Biochemist: The target is a type II toxin-antitoxin system RelE/ParE family toxin from Gammaproteobacteria: MSHAIEFVETPLFSSQREELITDEEFRDLQTDIIKNPEVGKLIKGTGGLRKVRLATENGGKSGGYRIIYLYVLPDTVYLILAYKKGRKDSLTDSEKNQLKSFSSELIKKHRSREQETREMLKKKRDKNEYF

The starting minibinder is: MDLISERLDLWILDLKGKIYYEVRIYDGGKRINGMFRNKKDDIEWLRKIKPRFSPEYKKDFDEAIKELEKQ

A model of the two together, with the target as the first chain:
Amino acid sequence: MSHAIEFVETPLFSSQREELITDEEFRDLQTDIIKNPEVGKLIKGTGGLRKVRLATENGGKSGGYRIIYLYVLPDTVYLILAYKKGRKDSLTDSEKNQLKSFSSELIKKHRSREQETREMLKKKRDKNEYF
Amino acid sequence: MDLISERLDLWILDLKGKIYYEVRIYDGGKRINGMFRNKKDDIEWLRKIKPRFSPEYKKDFDEAIKELEKQ
């Protein structure tokens, strides 16, 4: 596998990860996502968000955390939030609508970021001082 | 882990016999990281994303690429 996967954490996710998840557990999750970015189940009504279980060393398969993420083709994964299984059973319609609004804005920001990067790389190539 | 600066770390991980190369970058209270199976992809990624960051990161990116090229 020579393809790179970029993981972008929201500030909320970063805080939750530091509090809840060991580096080893998080690396296992990242490895699973690199193998198949669509491994998480789509959450209906959220504009493409996925959830995947992360088993903890003490919680086994039935315990652990759920990770909410967005995969934006071809190579970017946004890690949005984590929560411990058992604290929240399901998302309300209001929560799903809020997540849909968030994911829509995130996709827009992502596309703008990629366009800006492409334009900056084009400018750097056009200004090649060495050539 | 090789600490390049407060804003950028390099890691080499052995996950069940597979070697991964990770870069962690801290920007505005969020973390961005790339995880790669080889250093070439890591270096290519660093070069691709470098323009997204303010000029103060230039030294960090250049040092990270230099360190990866040593290995």

Structural biologist: Every structure and outcome here is predicted, and none is measured.

Biochemist: Is L15Q+K30N predicted to give a better, worse or equivalent binder?

Structural biologist: A better one. The starting design has no reliable placement to compare, but binder Gln15 now hydrogen-bonds to the target's Asp28 and Glu24 backbone, and rests against its Arg27 and Thr31. Binder Asn30 only grazes target Glu9, Thr10 and Pro11. Neither swap can be credited alone, and both enter the parent sequence, on which further variants are built.

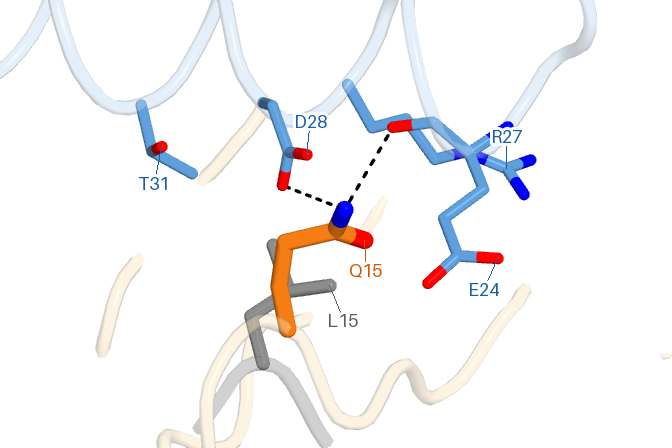
L15Q, with the old side chain in gray, the new in orange, and target Glu24, Arg27, Asp28 and Thr31 in blue. In every panel, a dashed line is a polar contact in that particular model; only those that persist from model to model count as bonds in the text.

Biochemist: Is Q15E+G34F tolerated without loss of predicted affinity?

Structural biologist: No, much is lost, and no convincing complex emerges. Glutamate would put a negative charge beside target Asp28 and remove a hydrogen-bond donor, while phenylalanine may crowd the spot where binder Gly34 skims target Ile5. Either could be responsible.

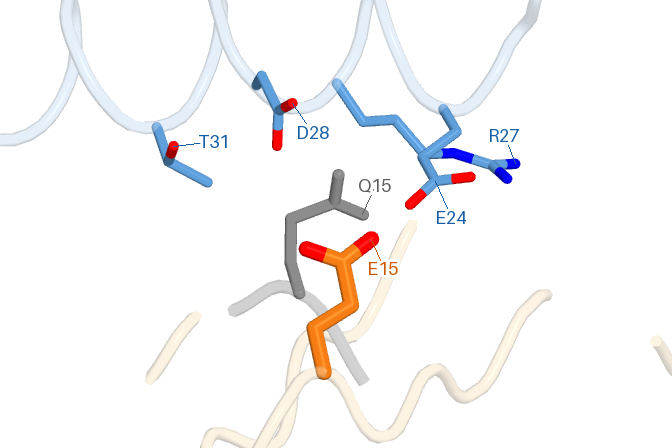
Q15E overlaid on the parent's pose, with target Glu24, Arg27, Asp28 and Thr31.

Biochemist: Is N33L expected to make the binder stickier?

Structural biologist: No, likely less sticky. Leucine keeps the backbone hydrogen bond between binder Asn33 and target Phe7, and adds packing against target Phe7 and Phe26. However, binder Gln15 loses its bond to target Glu24, and binder Arg24 and Arg52 lose salt bridges to target Asp23 and Glu114, respectively. Those losses may outweigh the hydrophobic gain.

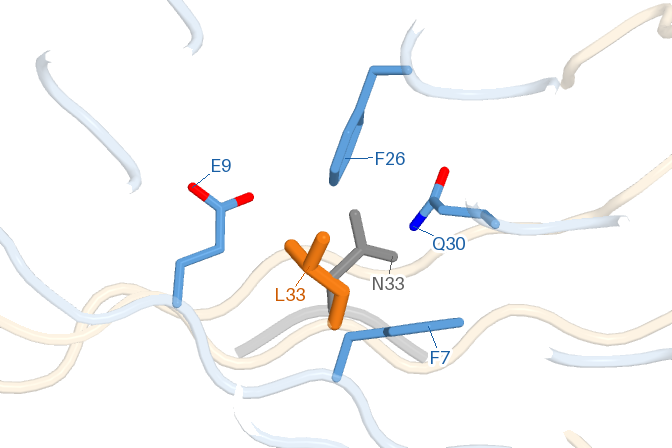
N33L beside target Phe7, Glu9, Phe26 and Gln30.

Biochemist: How does R31E+F36M compare with the parent sequence?

Structural biologist: It is predicted to bind far worse, with no dependable pose. In the parent, binder Arg31 pairs its backbone with target Glu9 and forms salt bridges with target Glu9 and Glu18, while binder Phe36 rests on target Ala4. Reversing the charge plausibly repels those glutamates, despite target Arg17 nearby, but this pair cannot separate the two effects.

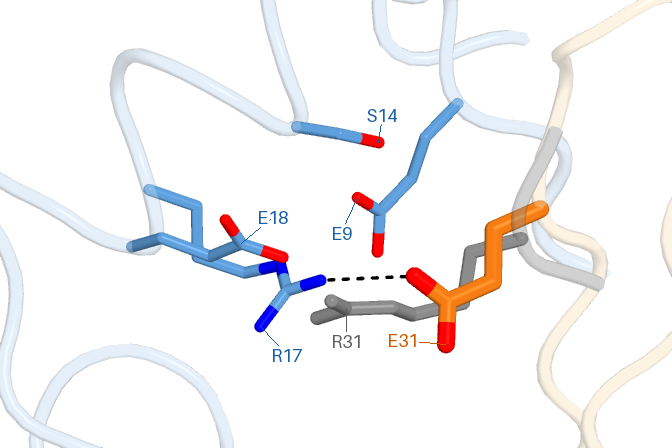
R31E among target Glu9, Ser14, Arg17 and Glu18.

Biochemist: Does modelled affinity survive L13K+R24S?

Structural biologist: No, it falls sharply, and the binder's placement becomes uncertain. Binder Leu13 lies against target Arg27, where lysine would bring like charges together. Binder Arg24, though close to target Arg17 and Arg27, makes a salt bridge with target Asp23 that serine cannot. Both changes may hurt.

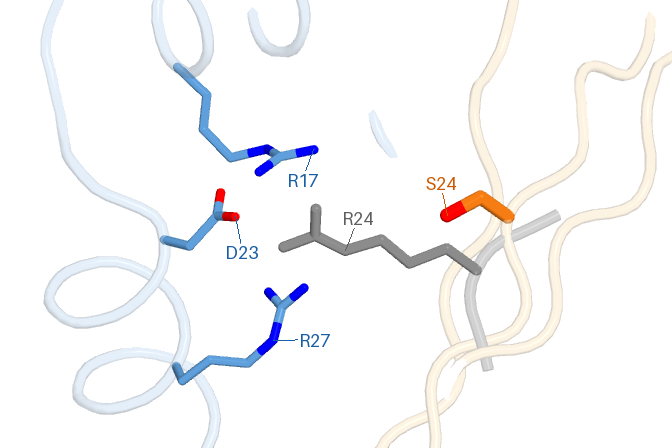
R24S with target Arg17, Asp23 and Arg27.

Biochemist: Should R52Q make the binder stickier?

Structural biologist: No, it is predicted to be far less sticky, with no trustworthy arrangement. Arg52, on the binder's helix, bridges target Glu6 and Glu114 while leaning against target Arg113. Neutral glutamine gives up both salt bridges, which probably matter more than any repulsion between the arginines.

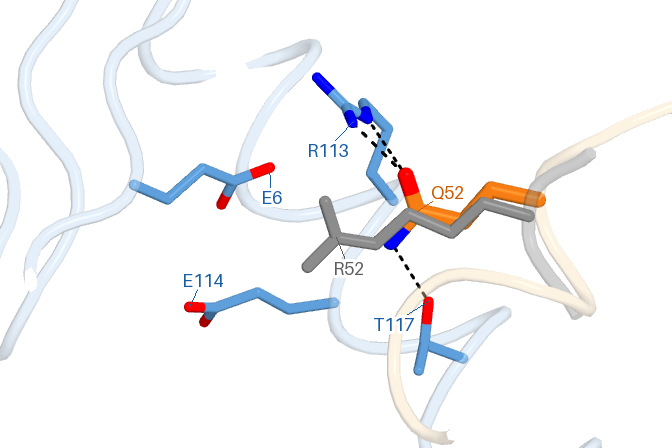
R52Q with target Glu6, Arg113, Glu114 and Thr117.

Biochemist: Evaluate I32M+R52K: better, worse or equivalent?

Structural biologist: Far worse in the prediction, again without a credible complex. Lysine keeps the charge but may lack arginine's reach and forked tip for spanning target Glu6 and Glu114. Methionine could also disturb the fit of binder Ile32 against target Glu6 and Val8, so the cause remains open.

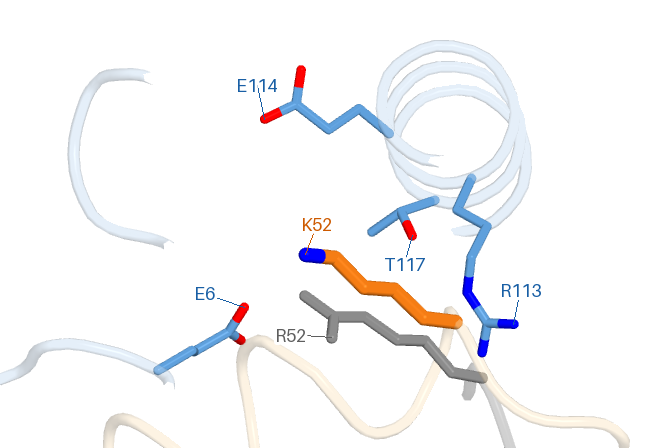
R52K near target Glu6, Arg113, Glu114 and Thr117.

Biochemist: Is K16L+Y20I tolerated?

Structural biologist: No, predicted affinity drops steeply, leaving no reliable pose. In the parent, binder Lys16 only brushes target Asp28, and binder Tyr20 sits against target Thr31. Isoleucine may substitute poorly for the ring, and removing a positive charge near the aspartate may contribute.

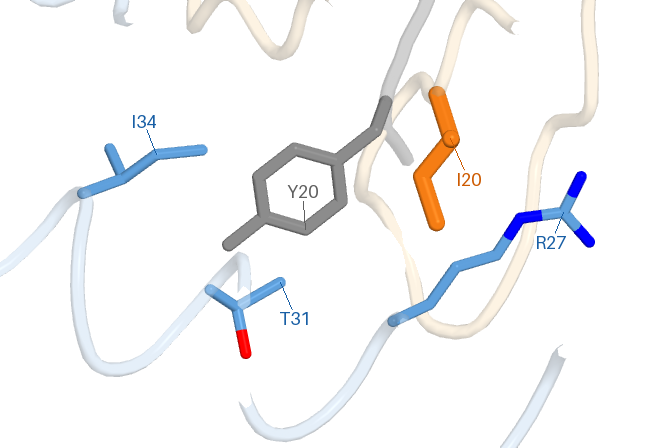
Y20I overlaid on the parent's pose, with target Arg27, Thr31 and Ile34.

Biochemist: Is F36N likely to tighten binding?

Structural biologist: No, computed binding is much weaker, and the complex is poorly defined. Binder Phe36 covers target Ala4 near the end of the paired strands. A small polar amide presumably cannot replace that hydrophobic surface.

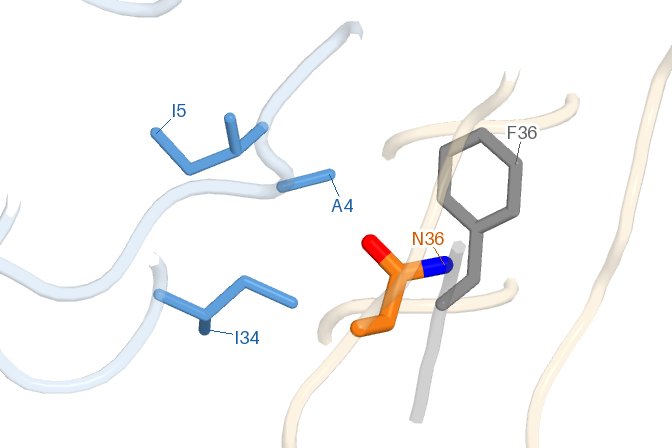
F36N beside target Ala4, Ile5 and Ile34.

Biochemist: Where does Y20G stand against the parent sequence?

Structural biologist: It is a far worse binder by prediction, with no settled placement. Glycine removes the side chain that meets target Thr31, and its flexibility may also loosen the binder's strand.

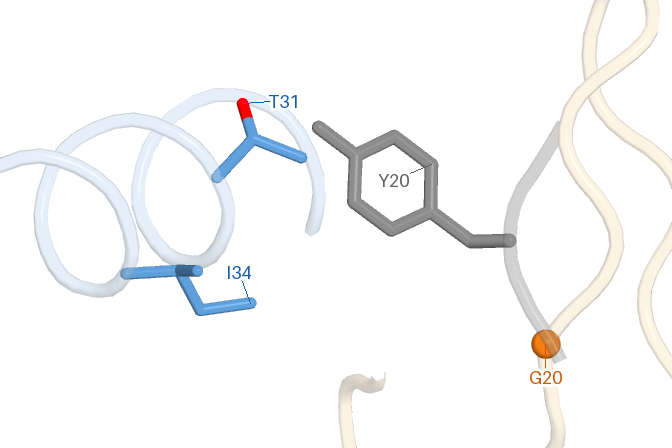
Y20G overlaid on the parent's pose, with target Thr31 and Ile34.

Biochemist: Is F36M alone tolerated without loss of affinity?

Structural biologist: No, the predicted loss is large, and the pose is again unreliable. Even hydrophobic methionine fails to replace binder Phe36, suggesting that the ring's shape matters, though its modest contact with target Ala4 hardly explains so large an effect. This also means the earlier R31E+F36M result cannot be pinned on the charge reversal.

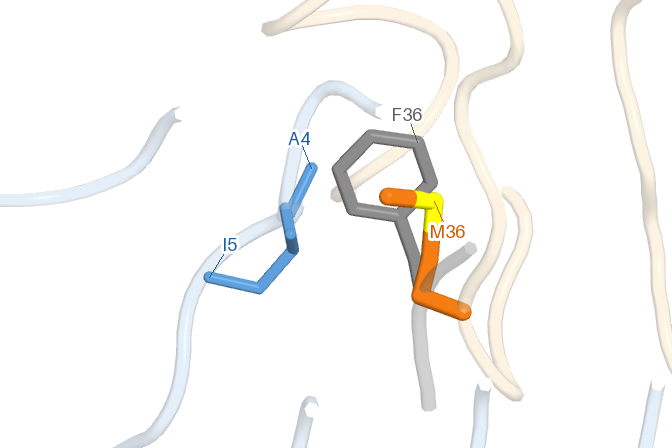
F36M next to target Ala4 and Ile5.

Biochemist: Would K18E+P51I make the binder stickier?

Structural biologist: Yes, it is predicted to be stickier. Binder Lys18 faces a like charge in target Lys35, whereas Glu18 forms a salt bridge with it. Binder Ile51 keeps proline's contacts with target Met120 and Leu121 and also reaches target Thr117 and Lys124. Elsewhere, binder Trp11, Tyr20 and Asn30 gain packing, although Gln15 loses its bond to target Glu24. Either swap could drive the gain, and both join the parent sequence.

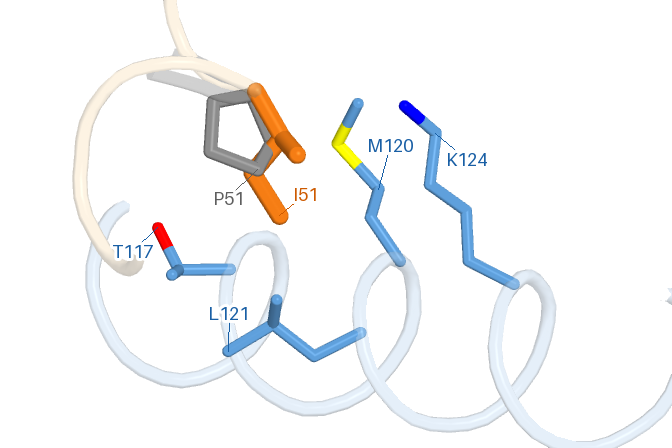
P51I with target Thr117, Met120, Leu121 and Lys124.

Biochemist: Is K16R better, worse or equivalent?

Structural biologist: Better, by prediction. Where lysine scarcely reaches target Asp28, Arg16 in the binder's loop lies against it, forms salt bridges with target Asp28 and Asp32, and hydrogen-bonds to the target's Thr31 and Asp28 backbone. Arginine's broad, donor-rich tip seems to suit this acidic patch, despite target Lys35 nearby. The swap is carried forward.

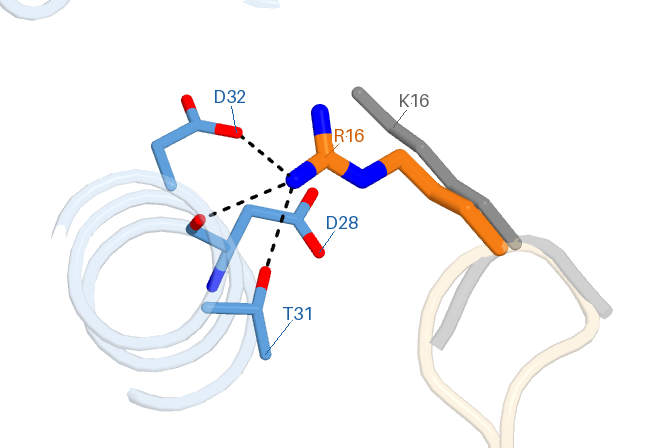
K16R among target Asp28, Thr31 and Asp32.

Biochemist: Can the binder take E22Y without losing affinity?

Structural biologist: Yes, and predicted affinity even improves. Binder Glu22's salt bridge with target Arg27 gives way to a tyrosine that lies along target Arg27 and Gln30 and hydrogen-bonds to the latter. Binder Gln15 and Asn33 gain hydrogen bonds to target Arg27 and the Phe7 backbone, respectively, while binder Trp11 and Tyr20 shed some packing. Fit may count for more than charge here, and Tyr22 joins the parent sequence.

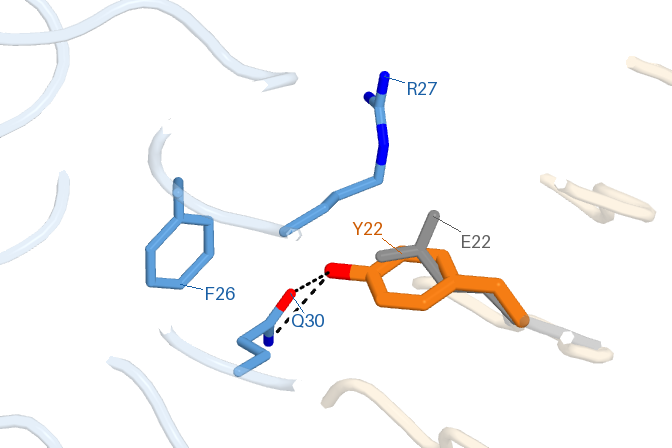
E22Y beside target Phe26, Arg27 and Gln30.

Biochemist: Is L13E likely to increase stickiness?

Structural biologist: No, the modelled binder is less sticky. Glutamate keeps leucine's contact with target Arg27 and adds a salt bridge. But binder Gln15 loses its hydrogen bond to that arginine and its packing with target Thr31, and binder Arg16 no longer nestles against target Asp28. The new charge may draw the arginine away from a more useful arrangement.

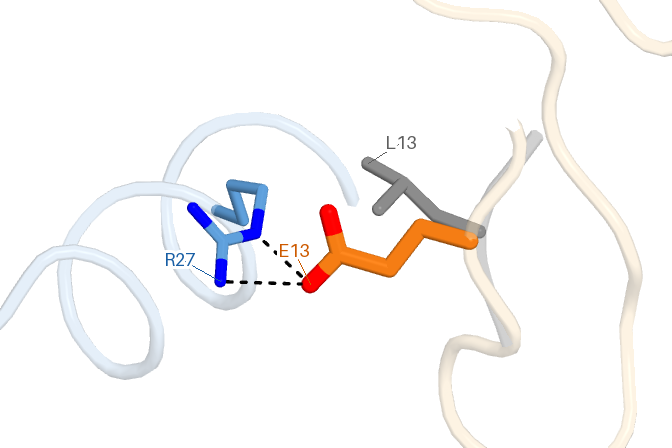
L13E next to target Arg27.

Biochemist: Evaluate N33L on the present parent sequence: better, worse or equivalent?

Structural biologist: Predicted binding is far worse. Binder Asn33 now supplements its backbone pairing with hydrogen bonds to the target's Glu9 and Phe7 backbone. Leucine keeps the pairing and touches target Phe7 and Phe26, but cannot make those extra bonds. Binder Gln15 and Arg16 also lose hydrogen bonds, and a new salt bridge from binder Lys48 to target Asp75 apparently fails to compensate. In both backgrounds, leucine seems to unsettle polar contacts elsewhere.

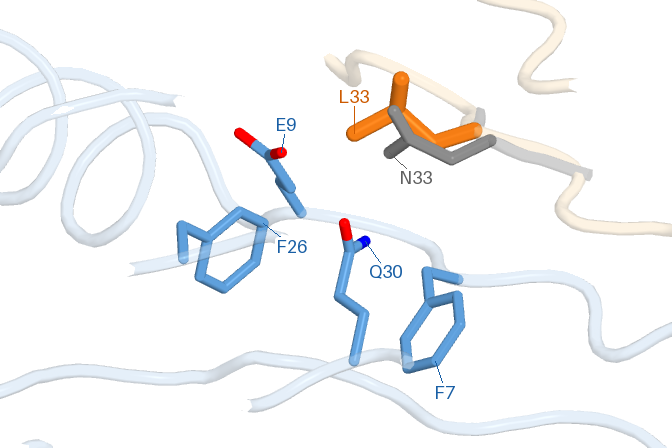
N33L with target Phe7, Glu9, Phe26 and Gln30.

Biochemist: Is affinity preserved with Y22K+I49K?

Structural biologist: No, computed affinity falls a long way. Binder Lys22 still hydrogen-bonds to target Gln30 but lacks tyrosine's packing. Binder Lys49 forms a salt bridge with target Glu6, which isoleucine hardly reaches. Meanwhile, binder Arg52 leaves target Glu6 and Glu114 for Glu116 and Thr117, and binder Arg24 loses its bridge to target Asp23. Competition for Glu6 is plausible, but so is the cost of losing the ring.

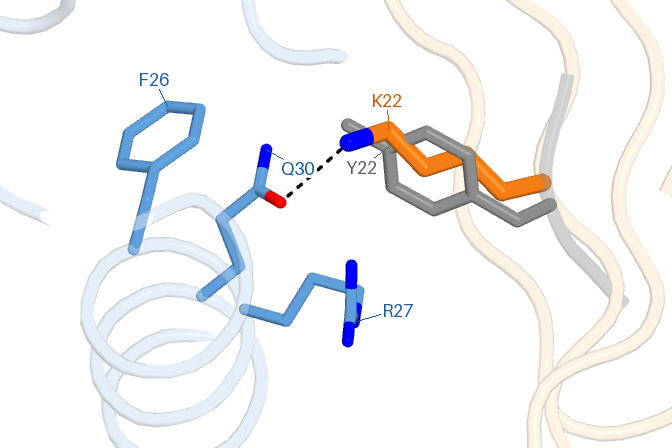
Y22K near target Phe26, Arg27 and Gln30.

Biochemist: Which design comes out best overall?

Structural biologist: The one carrying L15Q+K16R+K18E+E22Y+K30N+P51I. It has a confidently modelled interface and is predicted to bind far better than the start: MDLISERLDLWILDQRGEIYYYVRIYDGGNRINGMFRNKKDDIEWLRKIKIRFSPEYKKDFDEAIKELEKQ

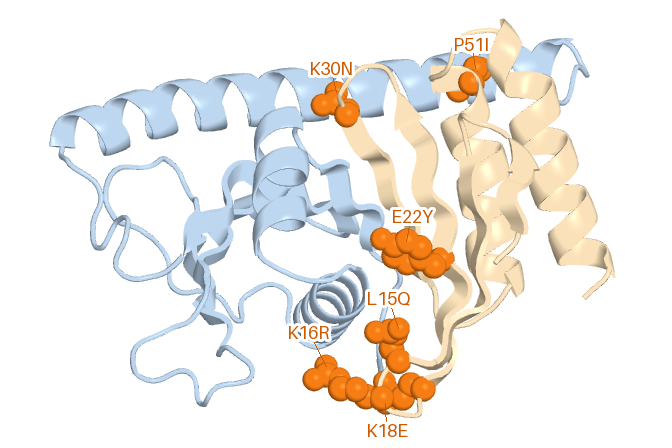
The whole final complex, with the target pale blue, the binder pale orange, and side chains that differ from the start as orange spheres.

Biochemist: What does this target want from a binder?

Structural biologist: The predictions favor a binder strand whose Arg31, Asn33 and Met35 pair backbones with target Glu9, Phe7 and Ile5. On that strand, they prefer polar asparagine to leucine at position 33, and an aromatic ring at 36.

Along the target helix from Asp23 to Lys35, they favor packing from binder Leu13, Tyr20 and Tyr22, hydrogen bonding from Gln15, and complementary charges from Arg16, Glu18 and Arg24. On the binder's own helix, they favor Arg52 spanning target Glu6 and Glu114, with hydrophobic Ile51 against target Met120. Support is firmest at binder positions 13, 16, 20, 22, 33, 36 and 52, where single swaps isolate the effect.

They argue against removing those aromatic rings, neutralizing binder Arg52, or adding a salt bridge or greasy contact at the expense of the existing polar network.